# Side-chain replacements in a minibinder against an HTH hxlR-type protein

The target is an HTH hxlR-type domain-containing protein from Eubacteriales.

Target sequence: MNVEDFCPIARTAELIGDVYVLLIVRDLAKGPRRFGELARSVRANSRTLSDRLRRLEVEGIVRRTAYPEIPPRVEYELTEKGRGLVSVLEAMRQYGTRWLLAGTAGGVGAGAPARGPGEGETGGAPDRG

Starting binder sequence: SKMKKIMKNNMKQFDDIMKKLENGEEEEEEEEEESEEEVEEFKKELMDMKEFMELFFKQLLKQ

Structure prediction before any mutation:
Amino acid sequence: MNVEDFCPIARTAELIGDVYVLLIVRDLAKGPRRFGELARSVRANSRTLSDRLRRLEVEGIVRRTAYPEIPPRVEYELTEKGRGLVSVLEAMRQYGTRWLLAGTAGGVGAGAPARGPGEGETGGAPDRG
Amino acid sequence: SKMKKIMKNNMKQFDDIMKKLENGEEEEEEEEEESEEEVEEFKKELMDMKEFMELFFKQLLKQ
Repeated sequence: MNVEDFCPIARTAELIGDVYVLLIVRDLAKGPRRFGELARSVRANSRTLSDRLRRLEVEGIVRRTAYPEIPPRVEYELTEKGRGLVSVLEAMRQYGTRWLLAGTAGGVGAGAPARGPGEGETGGAPDRG
Repeated sequence: SKMKKIMKNNMKQFDDIMKKLENGEEEEEEEEEESEEEVEEFKKELMDMKEFMELFFKQLLKQ
């Protein structure tokens, strides 16, 4: 972080500008995970994964919990701050899909029915999105 | 700038991981019996993330 700002966007970019951070957050959005499960799904060696998880703990994005079992069961999960980051990623995905990808923006995007024309919606609540 | 360096490093990370998958760090895949489908799904996720991060950085750098 530099003098030009406490810019929240720049700080976020420094955090998510790491592929392993992105993969960890996406995985933990699905629920708590153990180290081995994360290592498999993220496809990171133990050193890389451990380093990133420690960094995310320091940032308050991930919480590590050790349950008293034999051997102890350790799980990682997103904090409230971490779930906020999932929302940021989702918002960016929506923006890109809606405004930046040519395949969808010209046809049905702005104000048009999101599902098949004429179907609009059923019962006031979209059932498939 | 700092953001350009972060973007470059991030894009390189995606490329490096894709290279490893293509060069066959196959021992883990074979040992764990990961299917070609699982590997291809992971590659697809990586590409989606790369595109999304590229758009994010482009927006950020426009400011």

All structures and binding outcomes here are computational predictions, not measurements.

## 1. Positions 52 and 56

Changing the binder's phenylalanine 52 to tyrosine and phenylalanine 56 to tyrosine gives a mutant that underperforms the starting design in silico. Both sit in helix 3. Position 52 keeps target Met92 but trades Leu89 and Arg93 for Ala91. Tyr56 hydrogen-bonds to the backbone of target Ile9 but loses Met92. Hydroxyls may suit this largely greasy surface poorly. The start remains the running best.

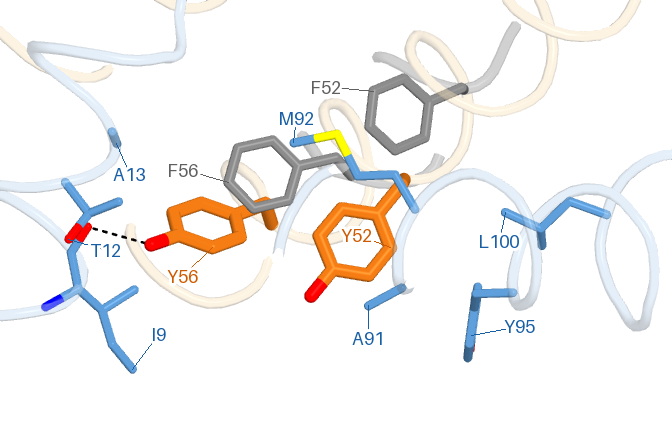
Phenylalanines 52 and 56 to tyrosine, with old side chains gray, new ones orange and target residues, including Ile9, Ala91 and Met92, blue. Throughout, dashed lines are the polar contacts of just the one model drawn; the text goes by what most predictions agree on, which may be fewer bonds.

## 2. Positions 32, 39 and 42

With glutamate 32 to aspartate, valine 39 to arginine and phenylalanine 42 to tryptophan, the modelled interface deteriorates. Trp42 reaches target Leu23 and Arg43 as phenylalanine did, but the pose shifts and binder Glu34 loses its salt bridge to Arg43. Asp32, in a loop, gives up a faint contact with target Arg40. The larger ring, or the positive Arg39 beside Arg43, could be responsible.

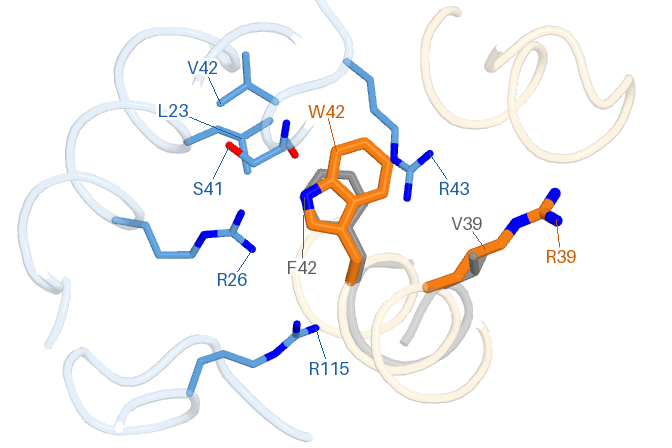
Phenylalanine 42 to tryptophan and valine 39 to arginine near target Leu23 and Arg43, with the old binder laid onto the new pose.

## 3. Positions 55, 56 and 60

Leucine 55 to phenylalanine, phenylalanine 56 to lysine and leucine 60 to glutamine together underperform badly in silico. The mutant cannot be placed reliably on the target. In the running best, Leu55 lies against target Leu100, Phe56 against Ile9, Ala13, Ile16 and Met92, and Leu60 against Ile9. Bringing charged and polar groups to this hydrophobic patch is a likely cause.

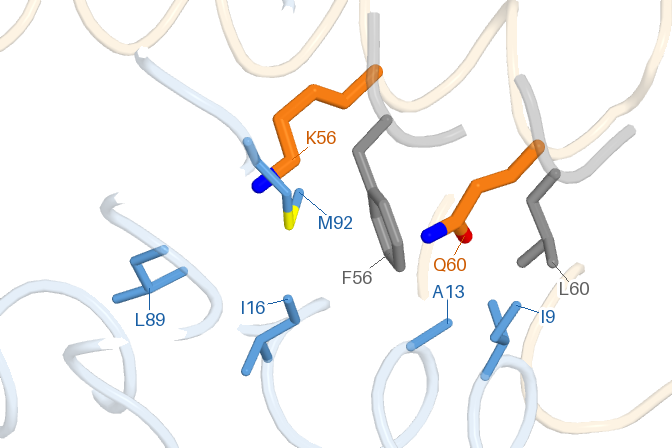
Phenylalanine 56 to lysine and leucine 60 to glutamine, laid onto the earlier pose beside target Ile9, Ala13, Ile16 and Met92.

## 4. Positions 26, 29 and 30

The modelled interface improves with glutamate 26 to tyrosine, glutamate 29 to phenylalanine and glutamate 30 to leucine. None of these helix 2 glutamates had a lasting target contact. Phe29 now rests on the target loop of Arg43, Ala44 and Asn45, and Leu30 meets target Arg40, while Tyr26 makes no steady contact. Arginine's long chain offers nonpolar surface, so added packing plausibly explains the gain. This mutant becomes the running best.

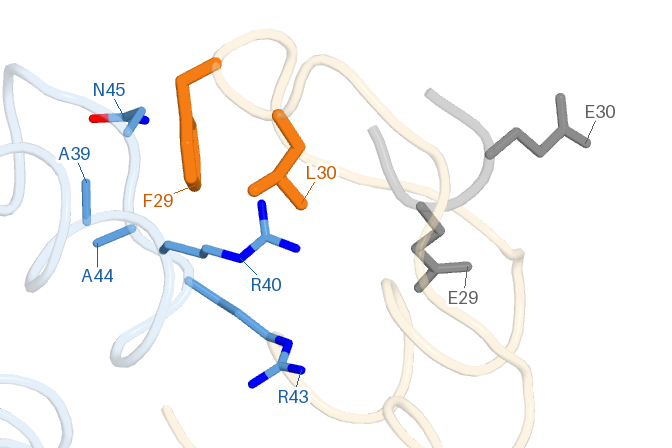
Glutamate 29 to phenylalanine and glutamate 30 to leucine near target Arg40, Arg43, Ala44 and Asn45, with the old binder laid onto the new pose.

## 5. Positions 45, 51 and 56

Glutamate 45 to aspartate, glutamate 51 to aspartate and phenylalanine 56 to leucine leave the modelled interface about level, so they are not kept. Asp45 turns a weak contact with target Arg26 into a salt bridge, and position 51 still only grazes target Leu101. Leu56 keeps target Ala13 but loses Ile9, Ile16 and Met92. The gain and loss may cancel.

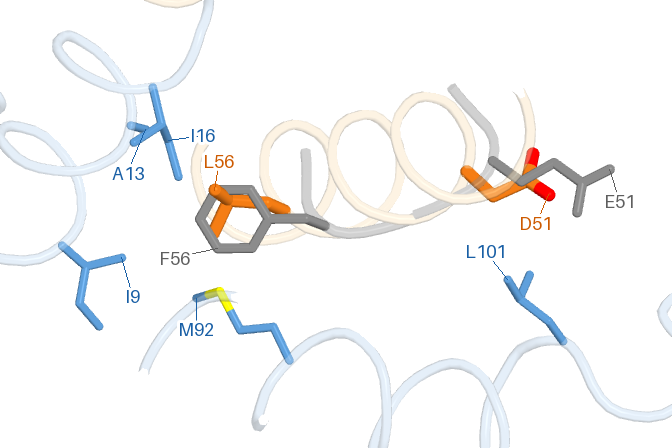
Phenylalanine 56 to leucine and glutamate 51 to aspartate, with target Ala13, Met92 and Leu101.

## 6. Positions 17 and 52

The mutant with isoleucine 17 to methionine and phenylalanine 52 to threonine outperforms the running best in silico and takes its place. In helix 1, the longer, flexible Met17 keeps target Val19 and Tyr20 and also reaches Leu23. Thr52 contacts target Met92 and Arg93, where the ring had been touching Arg93 and Gly96. Binder Phe14 also gains target Leu22. Either replacement may help the helices settle against the target.

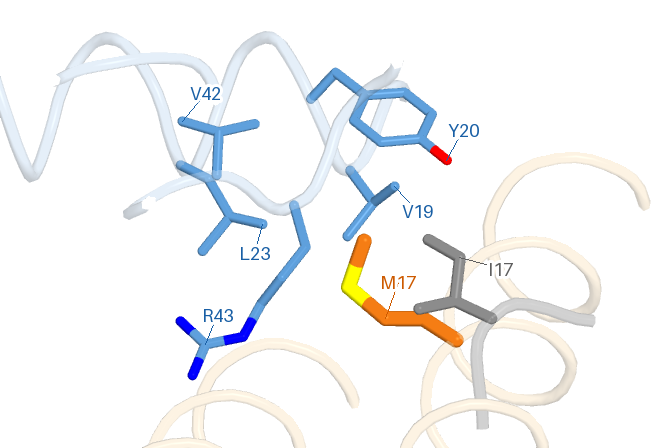
Isoleucine 17 to methionine, with target Val19, Tyr20 and Leu23.

## 7. Positions 6 and 14

After isoleucine 6 to threonine and phenylalanine 14 to tyrosine, the modelled interface deteriorates sharply. Position 6 still touches target Glu14. Tyr14 keeps target Val19 but loses Leu22, and binder helix 3 loses contacts with target Arg26 and Arg93, despite some gains elsewhere. Both replacements add a hydroxyl to helix 1, which may be costly where nonpolar side chains pack together.

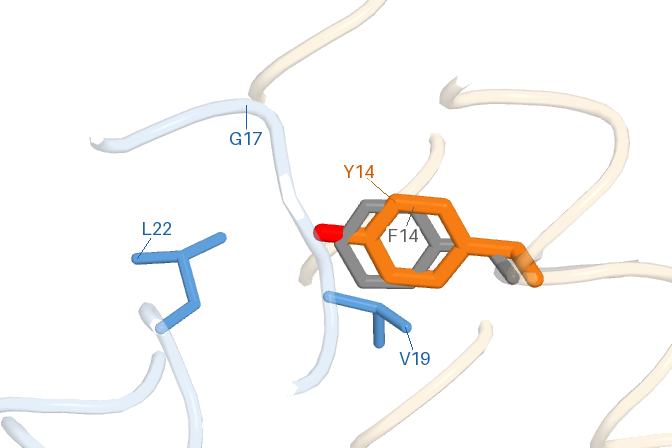
Phenylalanine 14 to tyrosine, with target Gly17, Val19 and Leu22.

## 8. Positions 45 and 61

Pairing glutamate 45 to isoleucine with leucine 61 to tryptophan produces a mutant that underperforms by a wide margin in silico. Ile45 still touches target Arg26 but cannot complement its charge, and position 61 has no stable target contact before or after. Binder Gln13, over in helix 1, loses its hydrogen bond to target Asp18. Losing that bond and the acid may both matter.

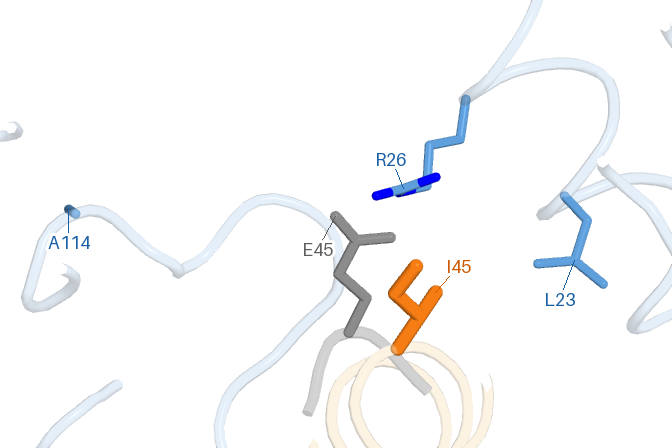
Glutamate 45 to isoleucine, with target Leu23 and Arg26.

## 9. Positions 45 and 53

Glutamate 45 to tyrosine plus methionine 53 to alanine makes the modelled interface deteriorate severely. No dependable pose emerges. The acid facing target Arg26 is gone again, and alanine is probably too short to replace Met53 against target Ile16 and Leu22. Either loss could account for the result.

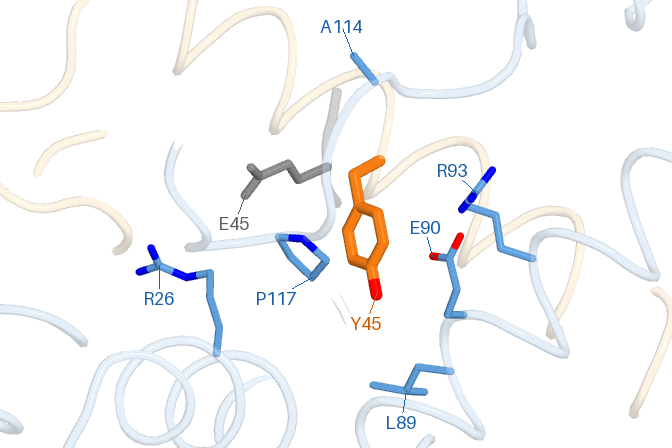
Glutamate 45 to tyrosine, with target Arg26, Leu89 and Arg93.

## 10. Positions 1, 29 and 60

A mutant carrying serine 1 to aspartate, phenylalanine 29 to glutamate and leucine 60 to phenylalanine underperforms heavily in silico. Glu29 hydrogen-bonds to target Ser46 but gives up the ring's packing across Arg43, Ala44 and Asn45. Phe60 keeps target Ile9, and position 1 loses only a marginal contact. Together with mutant 4, this points to the value of Phe29, though neither mutant isolates it.

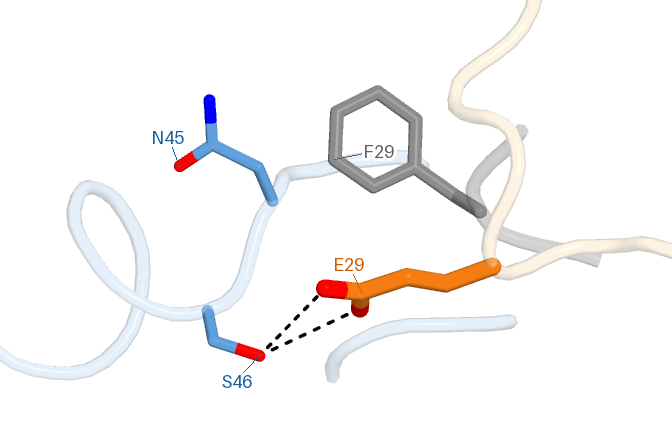
Phenylalanine 29 to glutamate near target Asn45 and Ser46, with the old binder laid onto the new pose.

## 11. Positions 10 and 55

With asparagine 10 to leucine and leucine 55 to alanine, the modelled interface improves, and both replacements pass into the running best. Asn10 packed only against target Gly17, whereas Leu10 spans Gly17, Asp18 and Val19. Glycine leaves its backbone exposed, which may give leucine a surface to lie on. Ala55 loses target Gly96 but keeps Leu100 and Leu101, so bulk seems unnecessary there.

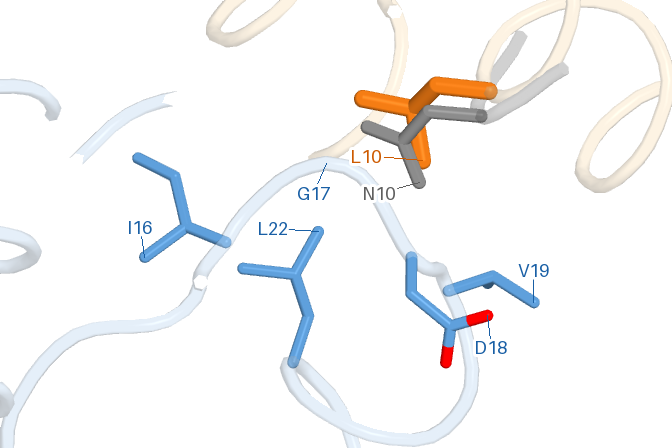
Asparagine 10 to leucine, with target Gly17, Asp18 and Val19.

## 12. Positions 21, 51 and 54

Leucine 21 to alanine, glutamate 51 to alanine and glutamate 54 to lysine perform on a par with the running best in silico and are not adopted. Position 21 loses a glancing contact with target Arg43, Ala51 sits a little more firmly against target Leu101, and position 54 stays out of steady contact. These positions appear peripheral.

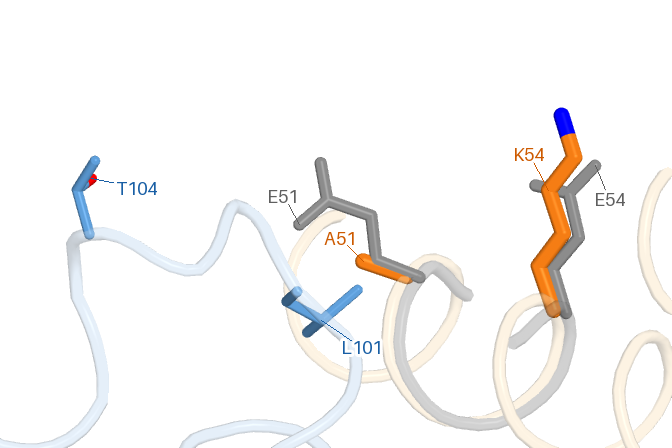
Glutamate 51 to alanine and glutamate 54 to lysine, with target Leu101 and Thr104.

## 13. Positions 48 and 52

The modelled interface deteriorates on changing aspartate 48 to lysine and threonine 52 to aspartate. Asp48 had no persistent target contact, but Lys48 brings a positive charge close to target Arg93. Position 52 moves from target Met92 to Arg93 without forming a salt bridge. Charge repulsion and lost nonpolar packing are both plausible costs.

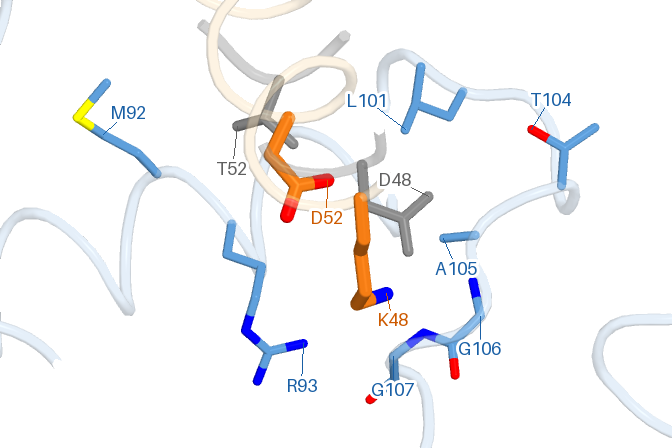
Aspartate 48 to lysine and threonine 52 to aspartate, with target Met92 and Arg93.

## 14. Positions 38 and 57

Combining glutamate 38 to isoleucine with phenylalanine 57 to leucine gives a mutant that greatly underperforms in silico. Glu38 only brushed target Arg40 and Arg43, though its charge suited them, and Ile38 just skims Arg43. Leu57 no longer reaches target Ala13, and binder Tyr26 loses its packing against Arg43. These modest changes do not fully explain so large a drop.

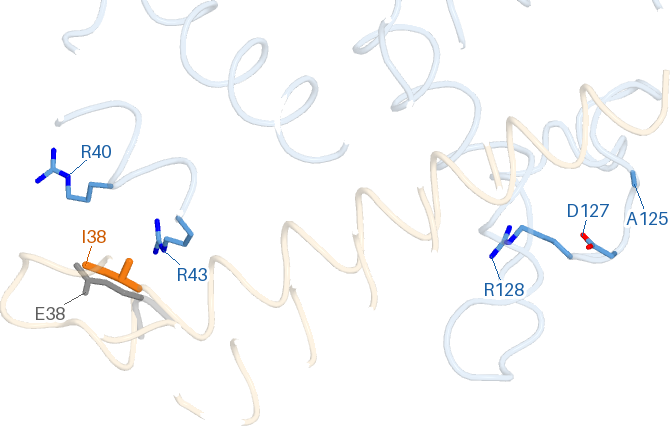
Glutamate 38 to isoleucine, with target Arg40 and Arg43.

## 15. Positions 42, 53 and 56

Under phenylalanine 42 to valine, methionine 53 to phenylalanine and phenylalanine 56 to leucine, the modelled interface deteriorates. Val42 keeps target Arg43 but falls short of Leu23, and Phe53 trades target Ile16 for Leu89. Leu56 retains the ring's current target partners, Met92, Tyr95 and Leu100. Since Leu56 also appeared in the neutral mutant 5, positions 42 and 53 are the likelier causes.

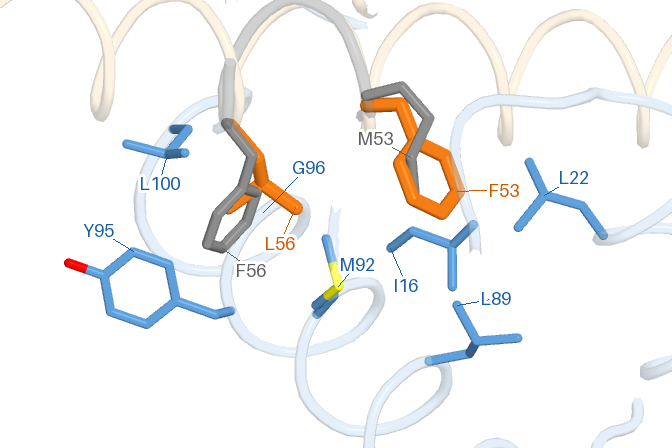
Methionine 53 to phenylalanine and phenylalanine 56 to leucine, with target Ile16, Leu22, Leu89, Met92 and Tyr95.

## 16. Positions 41 and 51

Glutamate 41 to alanine and glutamate 51 to alanine leave the modelled interface essentially unchanged, and the running best stands. Position 41 has no steady target contact either way, and position 51 remains at the fringe of target Leu101. Binder Thr52 loses target Met92 without evident cost. Neither acid seems needed.

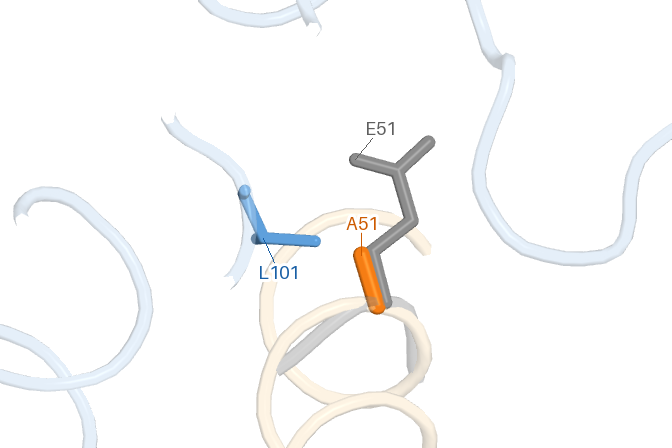
Glutamate 51 to alanine beside target Leu101, with the old binder laid onto the new pose.

## What this target wants from a binder

The best design overall is mutant 11, which far outperforms the start in silico and has a confidently predicted interface. It carries Leu10, Met17, Tyr26, Phe29, Leu30, Thr52 and Ala55.

Final binder sequence: SKMKKIMKNLMKQFDDMMKKLENGEYEEFLEEEESEEEVEEFKKELMDMKETMEAFFKQLLKQ

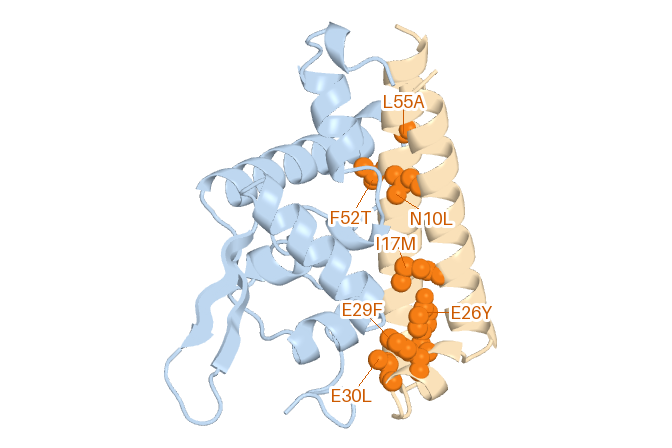
The final complex, with the target pale blue, the binder pale orange and side chains that differ from the start as orange spheres.

Because replacements came in groups, each single-position preference is an inference. The predictions favor nonpolar coverage of the target's stretch from Ile16 to Leu23, supplied by binder Leu10, Phe14, Met17, Phe42, Leu46, Met49 and Met53. Binder Gln13 adds hydrogen bonds to target Asp18 and the Val19 backbone.

Further along helix 3, they favor hydrophobic side chains at binder positions 56, 57 and 60, facing target Met92, Tyr95, Leu100, Ala13 and Ile9. Small, uncharged residues suffice at 52 and 55. Around the target's arginines, they favor both packing and opposite charge: binder Tyr26 and Phe29 lie against Arg43, while binder Glu32, Glu34 and Glu45 pair with Arg40, Arg43 and Arg26, respectively. Binder positions 21, 41, 51 and 54 look tolerant.

The predictions disfavor polar groups at binder positions 14, 56 and 60, large size changes at 42 and 53, removing the acid at 45 and perhaps 38, and positive charge beside target Arg43 or Arg93.